Client: What is the target, and where is the site?

Consultant: It is an invasion associated locus B family protein from Hyphomicrobiales, possibly just one domain. The site spans strands rich in aromatic side chains and their neighboring loops. Every structure and binding effect here is computed, and however plausible, none is measured.

Client: The target sequence is MFTRKFAPALVFVAFGAGIAHAEVPVRIDQFDHWGAYSYKSGDSVSCYVLSRPVAQQPASVDHGDNFFIVSRLSPSDKLVPEAAMGYDLKDGTQMTAAVGDKTFPMFTKDRHGWVRDETQEPSMIRAMKGGAQLELQATSRRGTATSYSYSLSGITAALKRIETCK

Our starting minibinder is MSEKEFIKEFYDELEKAYKELKEKGYLEELAEEFEKLFNKYIKKANSKYDKHLIKQIFIAFLARLQFLLEEKKEKKQ

The predicted pose of the binder on its target:
């Protein structure tokens, strides 16, 4: 019978001054189809608005969870549109966003899309504020053509709500 | 590390954390990992342009986290 008692130094878990938990986004308000959010970590504050599709095509596939987002990149007041898809996109394919007659090509990485020509971002934001719907077209990694309709109802109010991102 | 590799590394680490922790339902750990990665890479960014790219990428993952948190609250009914 070979037993060696090794009494390691007991590491006491310090009782902290509070409960440790990570920062999470906070919904500031909801404006019809658009929610306004903030995230604060340390001295950094990020504010954005987002919506979910009102329609997805083809109906026969699992689209996962899809979002269209406009973020405010402080302190510049720059507004940046982006798509977050529920599936991987095909590399080298075009994603496009359309509002009425205006079309905005987007570049993609994995499951995300951003406006290809960032100098066109203000024009896209103006179109979104004046439009009824944003139509997004994409191609999955397997080559399936997909499309999404986002209602633009509420976006102007949501964007105004984040003008003073704090 | 090149500027391109730096931004790609941040994205890939967020995607890895998302896939691993979402599948397990570990949403608080996911929020912790996202916050750690953001603070790590935002401090490493040397230009205003790179800081903006880090924030753009991160906000898309914050949207996913928020959706999961709201979905979890609805399921507690």
């Amino acid at each position: 019978m070979f037993t060696r008692k090794f009494a390691p130094a007991l590491v006491f878990v310090a009782f902290g001054a509070g409960i440790a938990h990570a920062e999470v986004p906070v919904r500031i308000d909801q404006f019809d189809h658009w929610g306004a959010y903030s995230y604060k970590s340390g001295d950094s504050v990020s504010c954005y608005v987002l919506s979910r599709p009102v329609a997805q095509q083809p109906a026969s596939v699992d689209h996962g969870d899809n979002f269209f987002i406009v973020s405010r990149l402080s302190p510049s007041d720059k507004l940046v549109p982006e798509a977050a898809m529920g599936y991987d996109l095909k590399d080298g394919t075009q994603m496009t966003a359309a509002v009425g007659d205006k079309t905005f090509p987007m570049f993609t990485k994995d499951r995300h899309g951003w406006v290809r020509d960032e100098t066109q971002e203000p024009s896209m934001i103006r179109a979104m504020k004046g439009g009824a719907q944003l139509e997004l077209q994409a191609t999955s990694r397997r080559g399936t053509a997909t499309s999404y309709s986002y209602s633009l109802s509420g976006i102007t109010a949501a964007l105004k709500r984040i003008e003073t991102c704090k | 590390m090149s500027e391109k590799e730096f931004i790609k590394e941040f994205y890939d680490e967020l995607e890895k954390a998302y896939k691993e922790l979402k599948e397990k339902g570990y949403l608080e750990e996911l929020a912790e990992e996202f916050e750690k990665l953001f603070n790590k890479y935002i401090k490493k960014a040397n230009s205003k342009y790179d800081k903006h790219l880090i924030k753009q990428i991160f906000i898309a993952f914050l949207a996913r986290l928020q959706f999961l948190l709201e979905e979890k609250k609805e399921k507690k009914q």

Binder N39 hydrogen-bonds to target S41, and K55 grazes target S44, L73 and S74. Will N39H and K55H let the binder engage more strongly?

Consultant: No, less strongly, by prediction. H39 keeps the hydrogen bond and H55 remains marginal, so their contacts leave the drop unexplained.

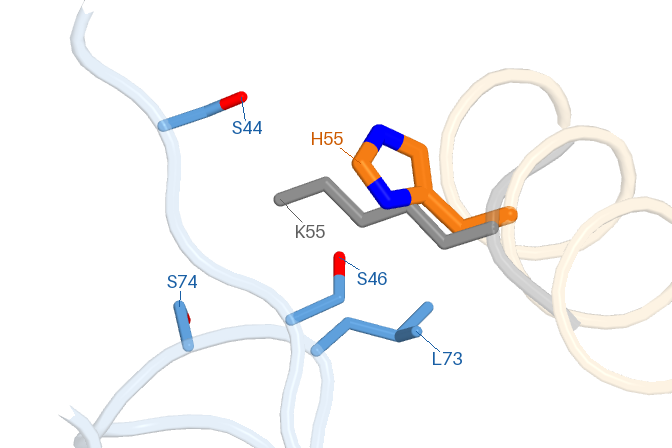
K55H near target S44, S46, L73 and S74, with the old side chain gray, the new orange and target residues blue. Dashes in these pictures mark polar contacts in a single prediction; a bond that most other predictions lack is treated as absent in the text.

Client: Do Y11H, E35Q and Q66A cost us anything? Y11 hydrogen-bonds to target K109, R111 and H112, E35 to target E23 and S41, and Q66 rests on target P25 and Y37.

Consultant: Yes, predicted binding falls. The pose shifts, H11 gives up the backbone hydrogen bonds, and Q35 trades target E23 for Y39. No single change can be blamed.

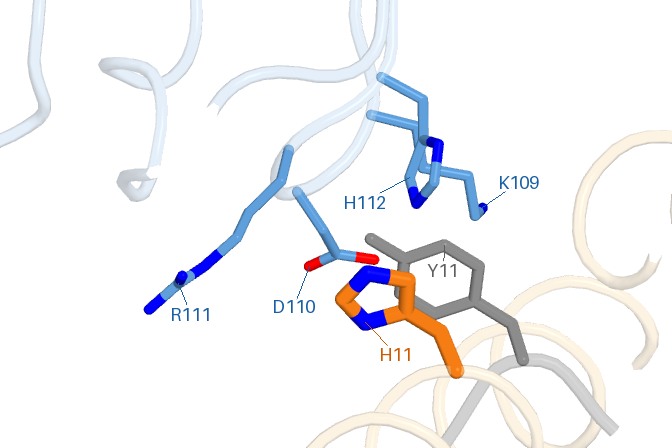
Y11H beside target K109, D110, R111 and H112.

Client: E15 forms a salt bridge with target R111 and sits near target D88; F58 lies against target Y39. Explain briefly how E15R and F58D change binding.

Consultant: They erode predicted binding severely. R15 pairs with target D88 but faces the positive R111, while D58 scarcely reaches target Y39. Repulsion and lost aromatic packing may both contribute.

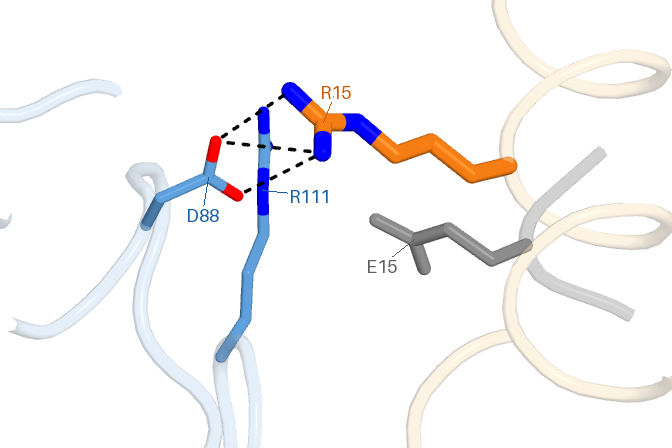
E15R with target D88 and R111.

Client: Will K19G, L62W and R64N strengthen engagement? K19 brushes target R111, L62 nestles against target P25, Y39 and Y48, and R64 hydrogen-bonds to target M85 and H112.

Consultant: No, predicted binding is far weaker, with no reliable placement of the binder. Tryptophan may crowd the leucine's space, and glycine can destabilize a helix.

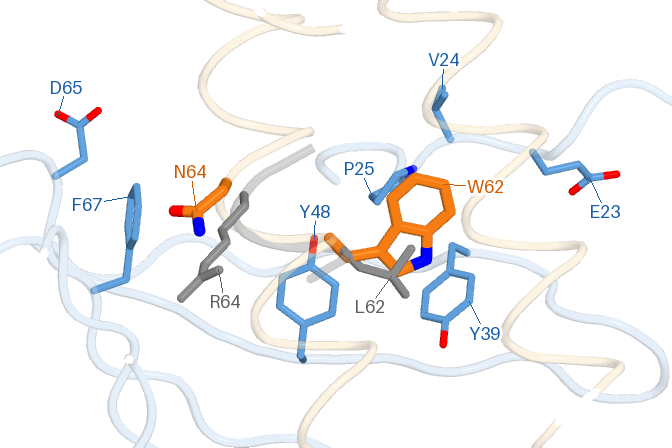
L62W and R64N amid target P25, Y39, Y48, D65 and F67.

Client: F38 skims target S44, and Q66 meets target P25 and Y37. Is there a cost to F38Y and Q66S?

Consultant: No, predicted binding roughly holds. Y38 has no lasting contact, while S66 keeps target Y37 and hydrogen-bonds to target Y48. Glutamine seems dispensable there.

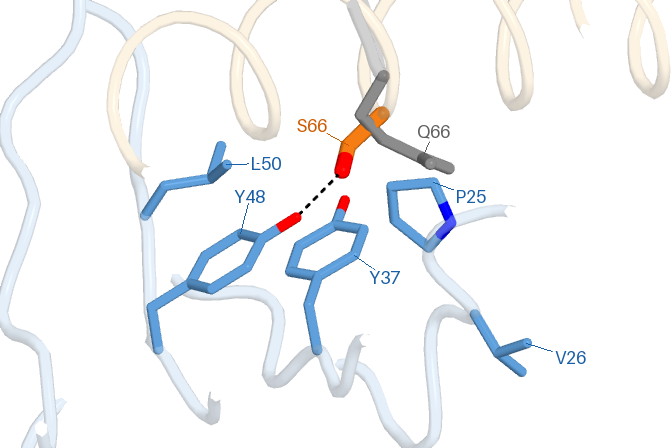
Q66S near target P25, Y37 and Y48.

Client: Y18 leans on target R111, and H52 on target L73. What do Y18E and H52V do to binding?

Consultant: They weaken it greatly in the model. E18 gains a salt bridge with target R111, but V52 nearly loses target L73, and hydrogen bonds elsewhere vanish. The new charge pair apparently cannot compensate.

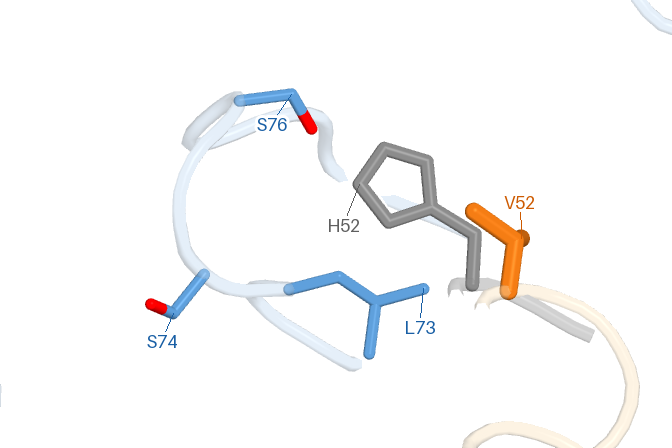
H52V beside target L73, S74 and S76.

Client: Will A60Y and L62I give a stronger hold? A60 lightly touches target I69, E82, A84 and H112; L62 contacts target P25, Y39 and Y48.

Consultant: No, a much weaker one is predicted. The pose moves, Y60 reaches target D65 and F67, and I62 retains only target P25. Both added bulk and altered branching may spoil the fit.

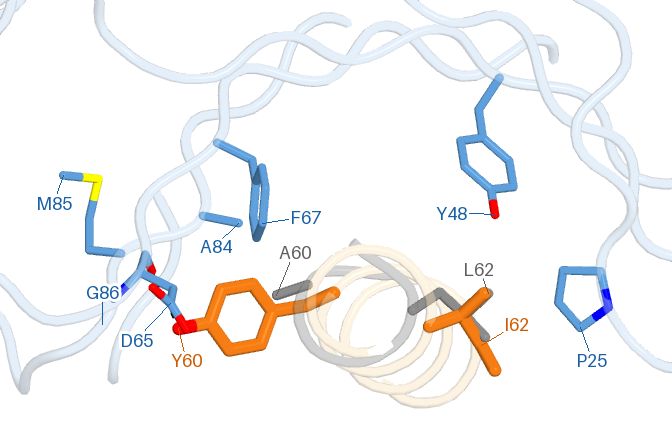
A60Y and L62I near target P25, Y48, D65 and F67, with the old binder laid onto the new pose.

Client: A63 sits against target I69, R64 bonds to target M85 and H112, and E70 grazes target R27 and Y37. Do we lose anything with A63W, R64K and E70I?

Consultant: Yes, a great deal of predicted binding, and no dependable pose emerges. Tryptophan may not fit where alanine sat, though the changes cannot be separated.

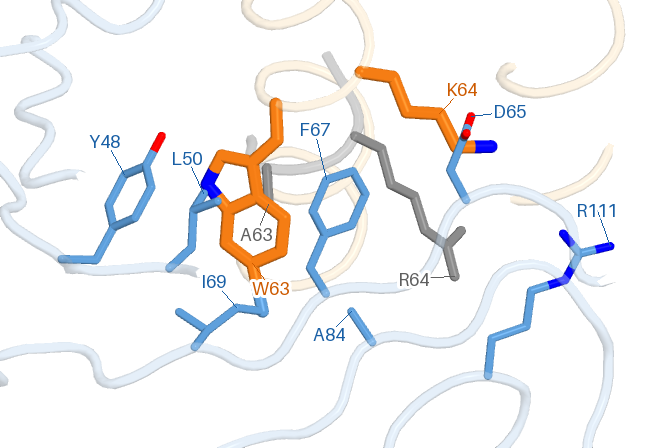
A63W and R64K among target Y48, F67, I69 and R111.

Client: Y11 contacts target K109 through H112, while L53 has no steady partner. How do Y11A and L53M affect binding?

Consultant: They boost predicted binding, making this the best design so far. A11 hardly touches the target, but M53 packs against target W114, and binder Q56 hydrogen-bonds to that tryptophan. Those gains may outweigh the tyrosine's lost contacts.

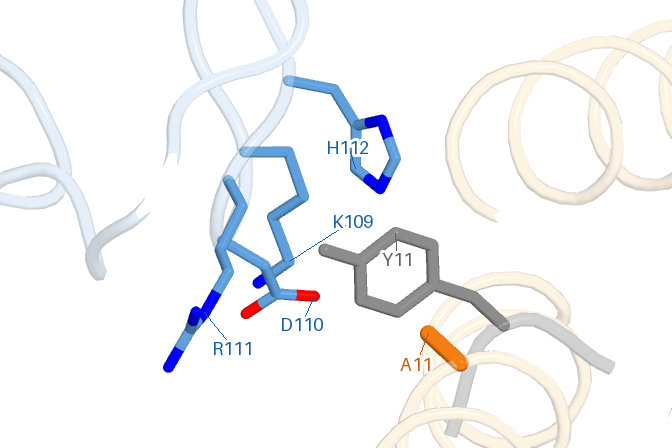
Y11A beside target K109, D110, R111 and H112.

Client: Building on that, will Q56Y, A60Y and Q66I tighten binding? Q56 contacts target L73, V80 and W114, A60 remains marginal, and Q66 touches target Y37.

Consultant: No, it is predicted to loosen. Y56 lacks the hydrogen bond to target W114, Y60 reaches target D65, I66 adds target P25, and the bonds to target S41 disappear. Both A60Y designs shift the pose, suggesting limited room there.

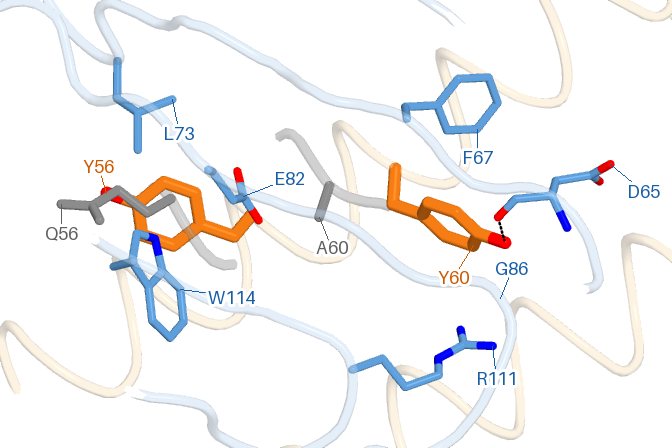
Q56Y and A60Y with target D65, F67, L73, E82 and W114.

Client: Do E15S, L62V and A63M carry a cost? E15 pairs with target R111, L62 meets target P25, Y39 and Y48, and A63 now touches target F67.

Consultant: Yes, a large predicted loss, without a trustworthy pose. Every replacement of L62 or A63 has fared badly, hinting at a close fit, though always alongside other changes.

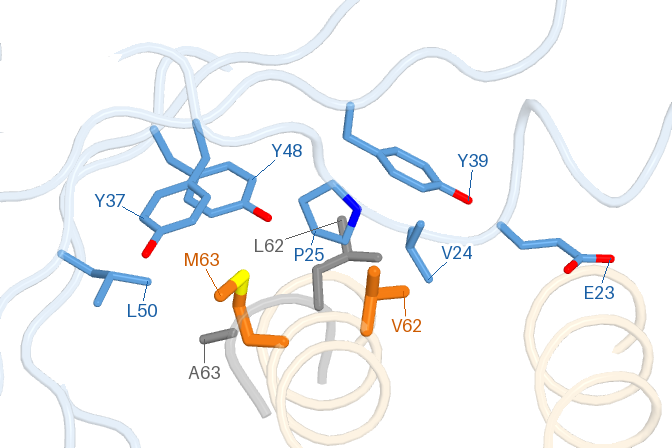
A63M and L62V near target P25, Y37, Y39 and Y48.

Client: I57 lies against target H112 and W114, and binder F67 against target R52, D65 and F67. Explain the effect of I57T and F67V.

Consultant: They erode predicted binding. T57 lets go of target W114 and only brushes H112, while V67 keeps just target F67. Reduced packing is a plausible cause.

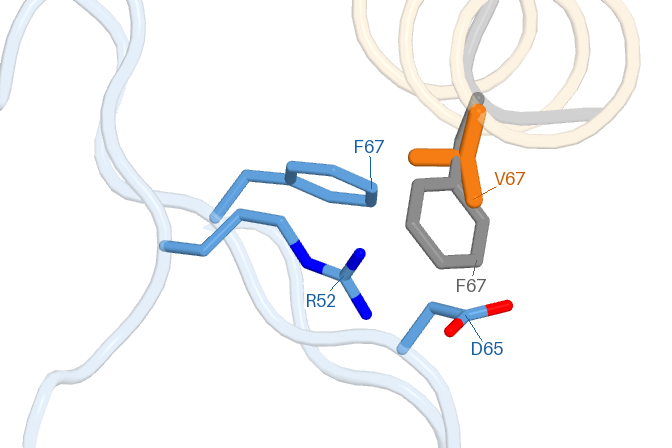
F67V facing target R52, D65 and F67.

Client: Will E35Q, Q66A and F67V improve engagement? E35 bonds to target E23 and S41, Q66 touches target Y37, and binder F67 covers target R52, D65 and F67.

Consultant: No, the prediction is far weaker binding. A66 and V67 retain some packing, but Q35 again trades target E23 for Y39, and binder N39 loses target S41. Disturbing that hydrogen-bond network may matter.

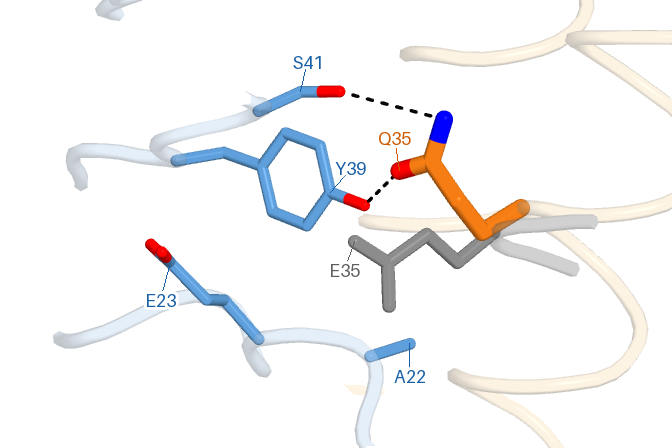
E35Q with target A22, E23, Y39 and S41.

Client: E15 pairs with target R111, R64 sits near that same positive charge, and binder F67 meets target R52, D65 and F67. Do E15L, R64H and F67V cost us anything?

Consultant: No, predicted binding rises, and this becomes the best design so far. L15 lies along target R111. H64 hydrogen-bonds to the backbone of target M85 and joins V67 against target D65 and F67. Relieving repulsion may help, but R64N was in a poor design, so histidine's fit probably matters too.

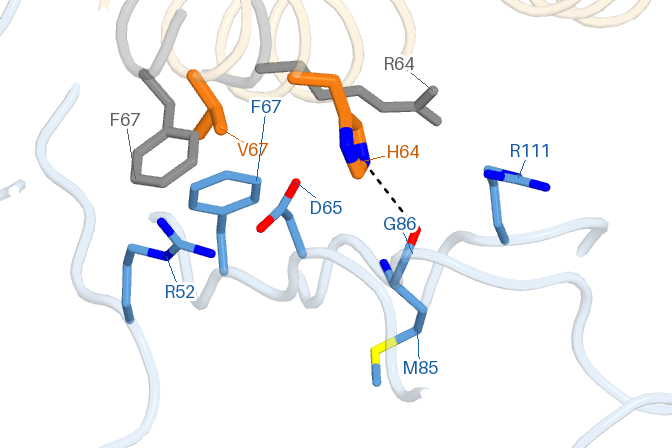
R64H and F67V among target R52, D65, F67, M85 and R111.

Client: From there, how do I7V, Q56G and Q66G change binding? I7 has no consistent contact, Q56 engages target L73, V80 and W114, and Q66 touches target Y37.

Consultant: They leave predicted binding about as is, so they are not kept. The pose shifts, both glycines make little contact, and V7 reaches target K109. New contacts with target V24 and Y39 may offset the losses.

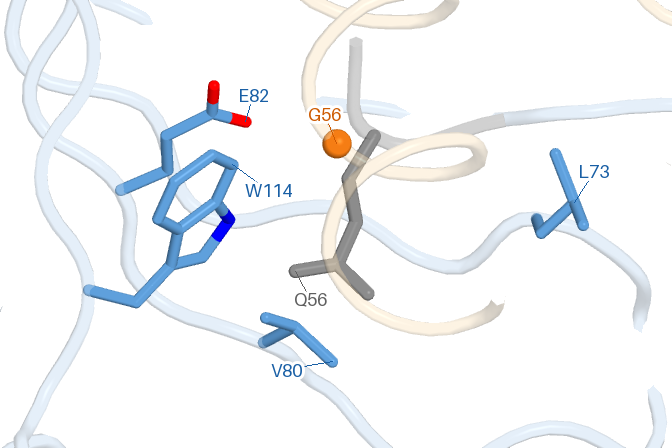
Q56G near target L73, V80, E82 and W114.

Client: Which design is best overall?

Consultant: The one carrying Y11A, E15L, L53M, R64H and F67V. It is predicted to bind far better than the start, with a confidently modelled interface. Its sequence is MSEKEFIKEFADELLKAYKELKEKGYLEELAEEFEKLFNKYIKKANSKYDKHMIKQIFIAFLAHLQVLLEEKKEKKQ

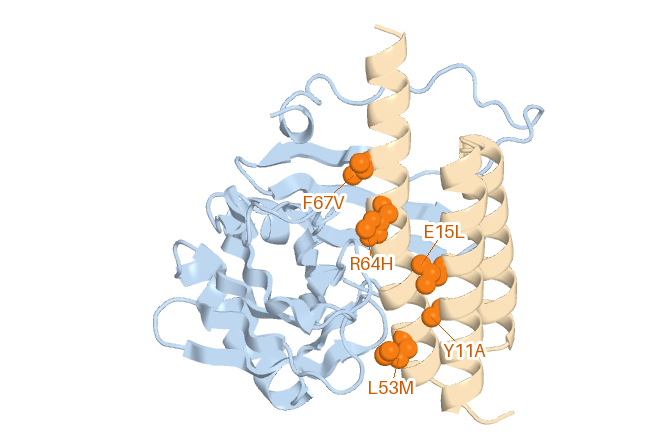
The final complex, target pale blue and binder pale orange, with side chains that differ from the start as orange spheres.

Client: What does this target want from a binder?

Consultant: The predictions favor a hydrophobic face on the third helix: binder F58, I59 and L62 against target P25, Y39, Y48 and I69, and binder M53 and I57 against target W114. Small alanines suit binder positions 60 and 63.

Around that core, they favor binder E35 and N39 hydrogen-bonding to target S41, H52 against target L73, H64 reaching the target M85 backbone, and L15 along target R111. Binder Y11, Q56 and Q66 seem replaceable in some combinations, and V67 appears in both stronger and weaker designs.

Since changes always came in groups, single-position advice is inference. Still, the predictions argue against bulk at binder 60 or 63, replacing L62, aspartate at 58, and added positive charge facing target R111.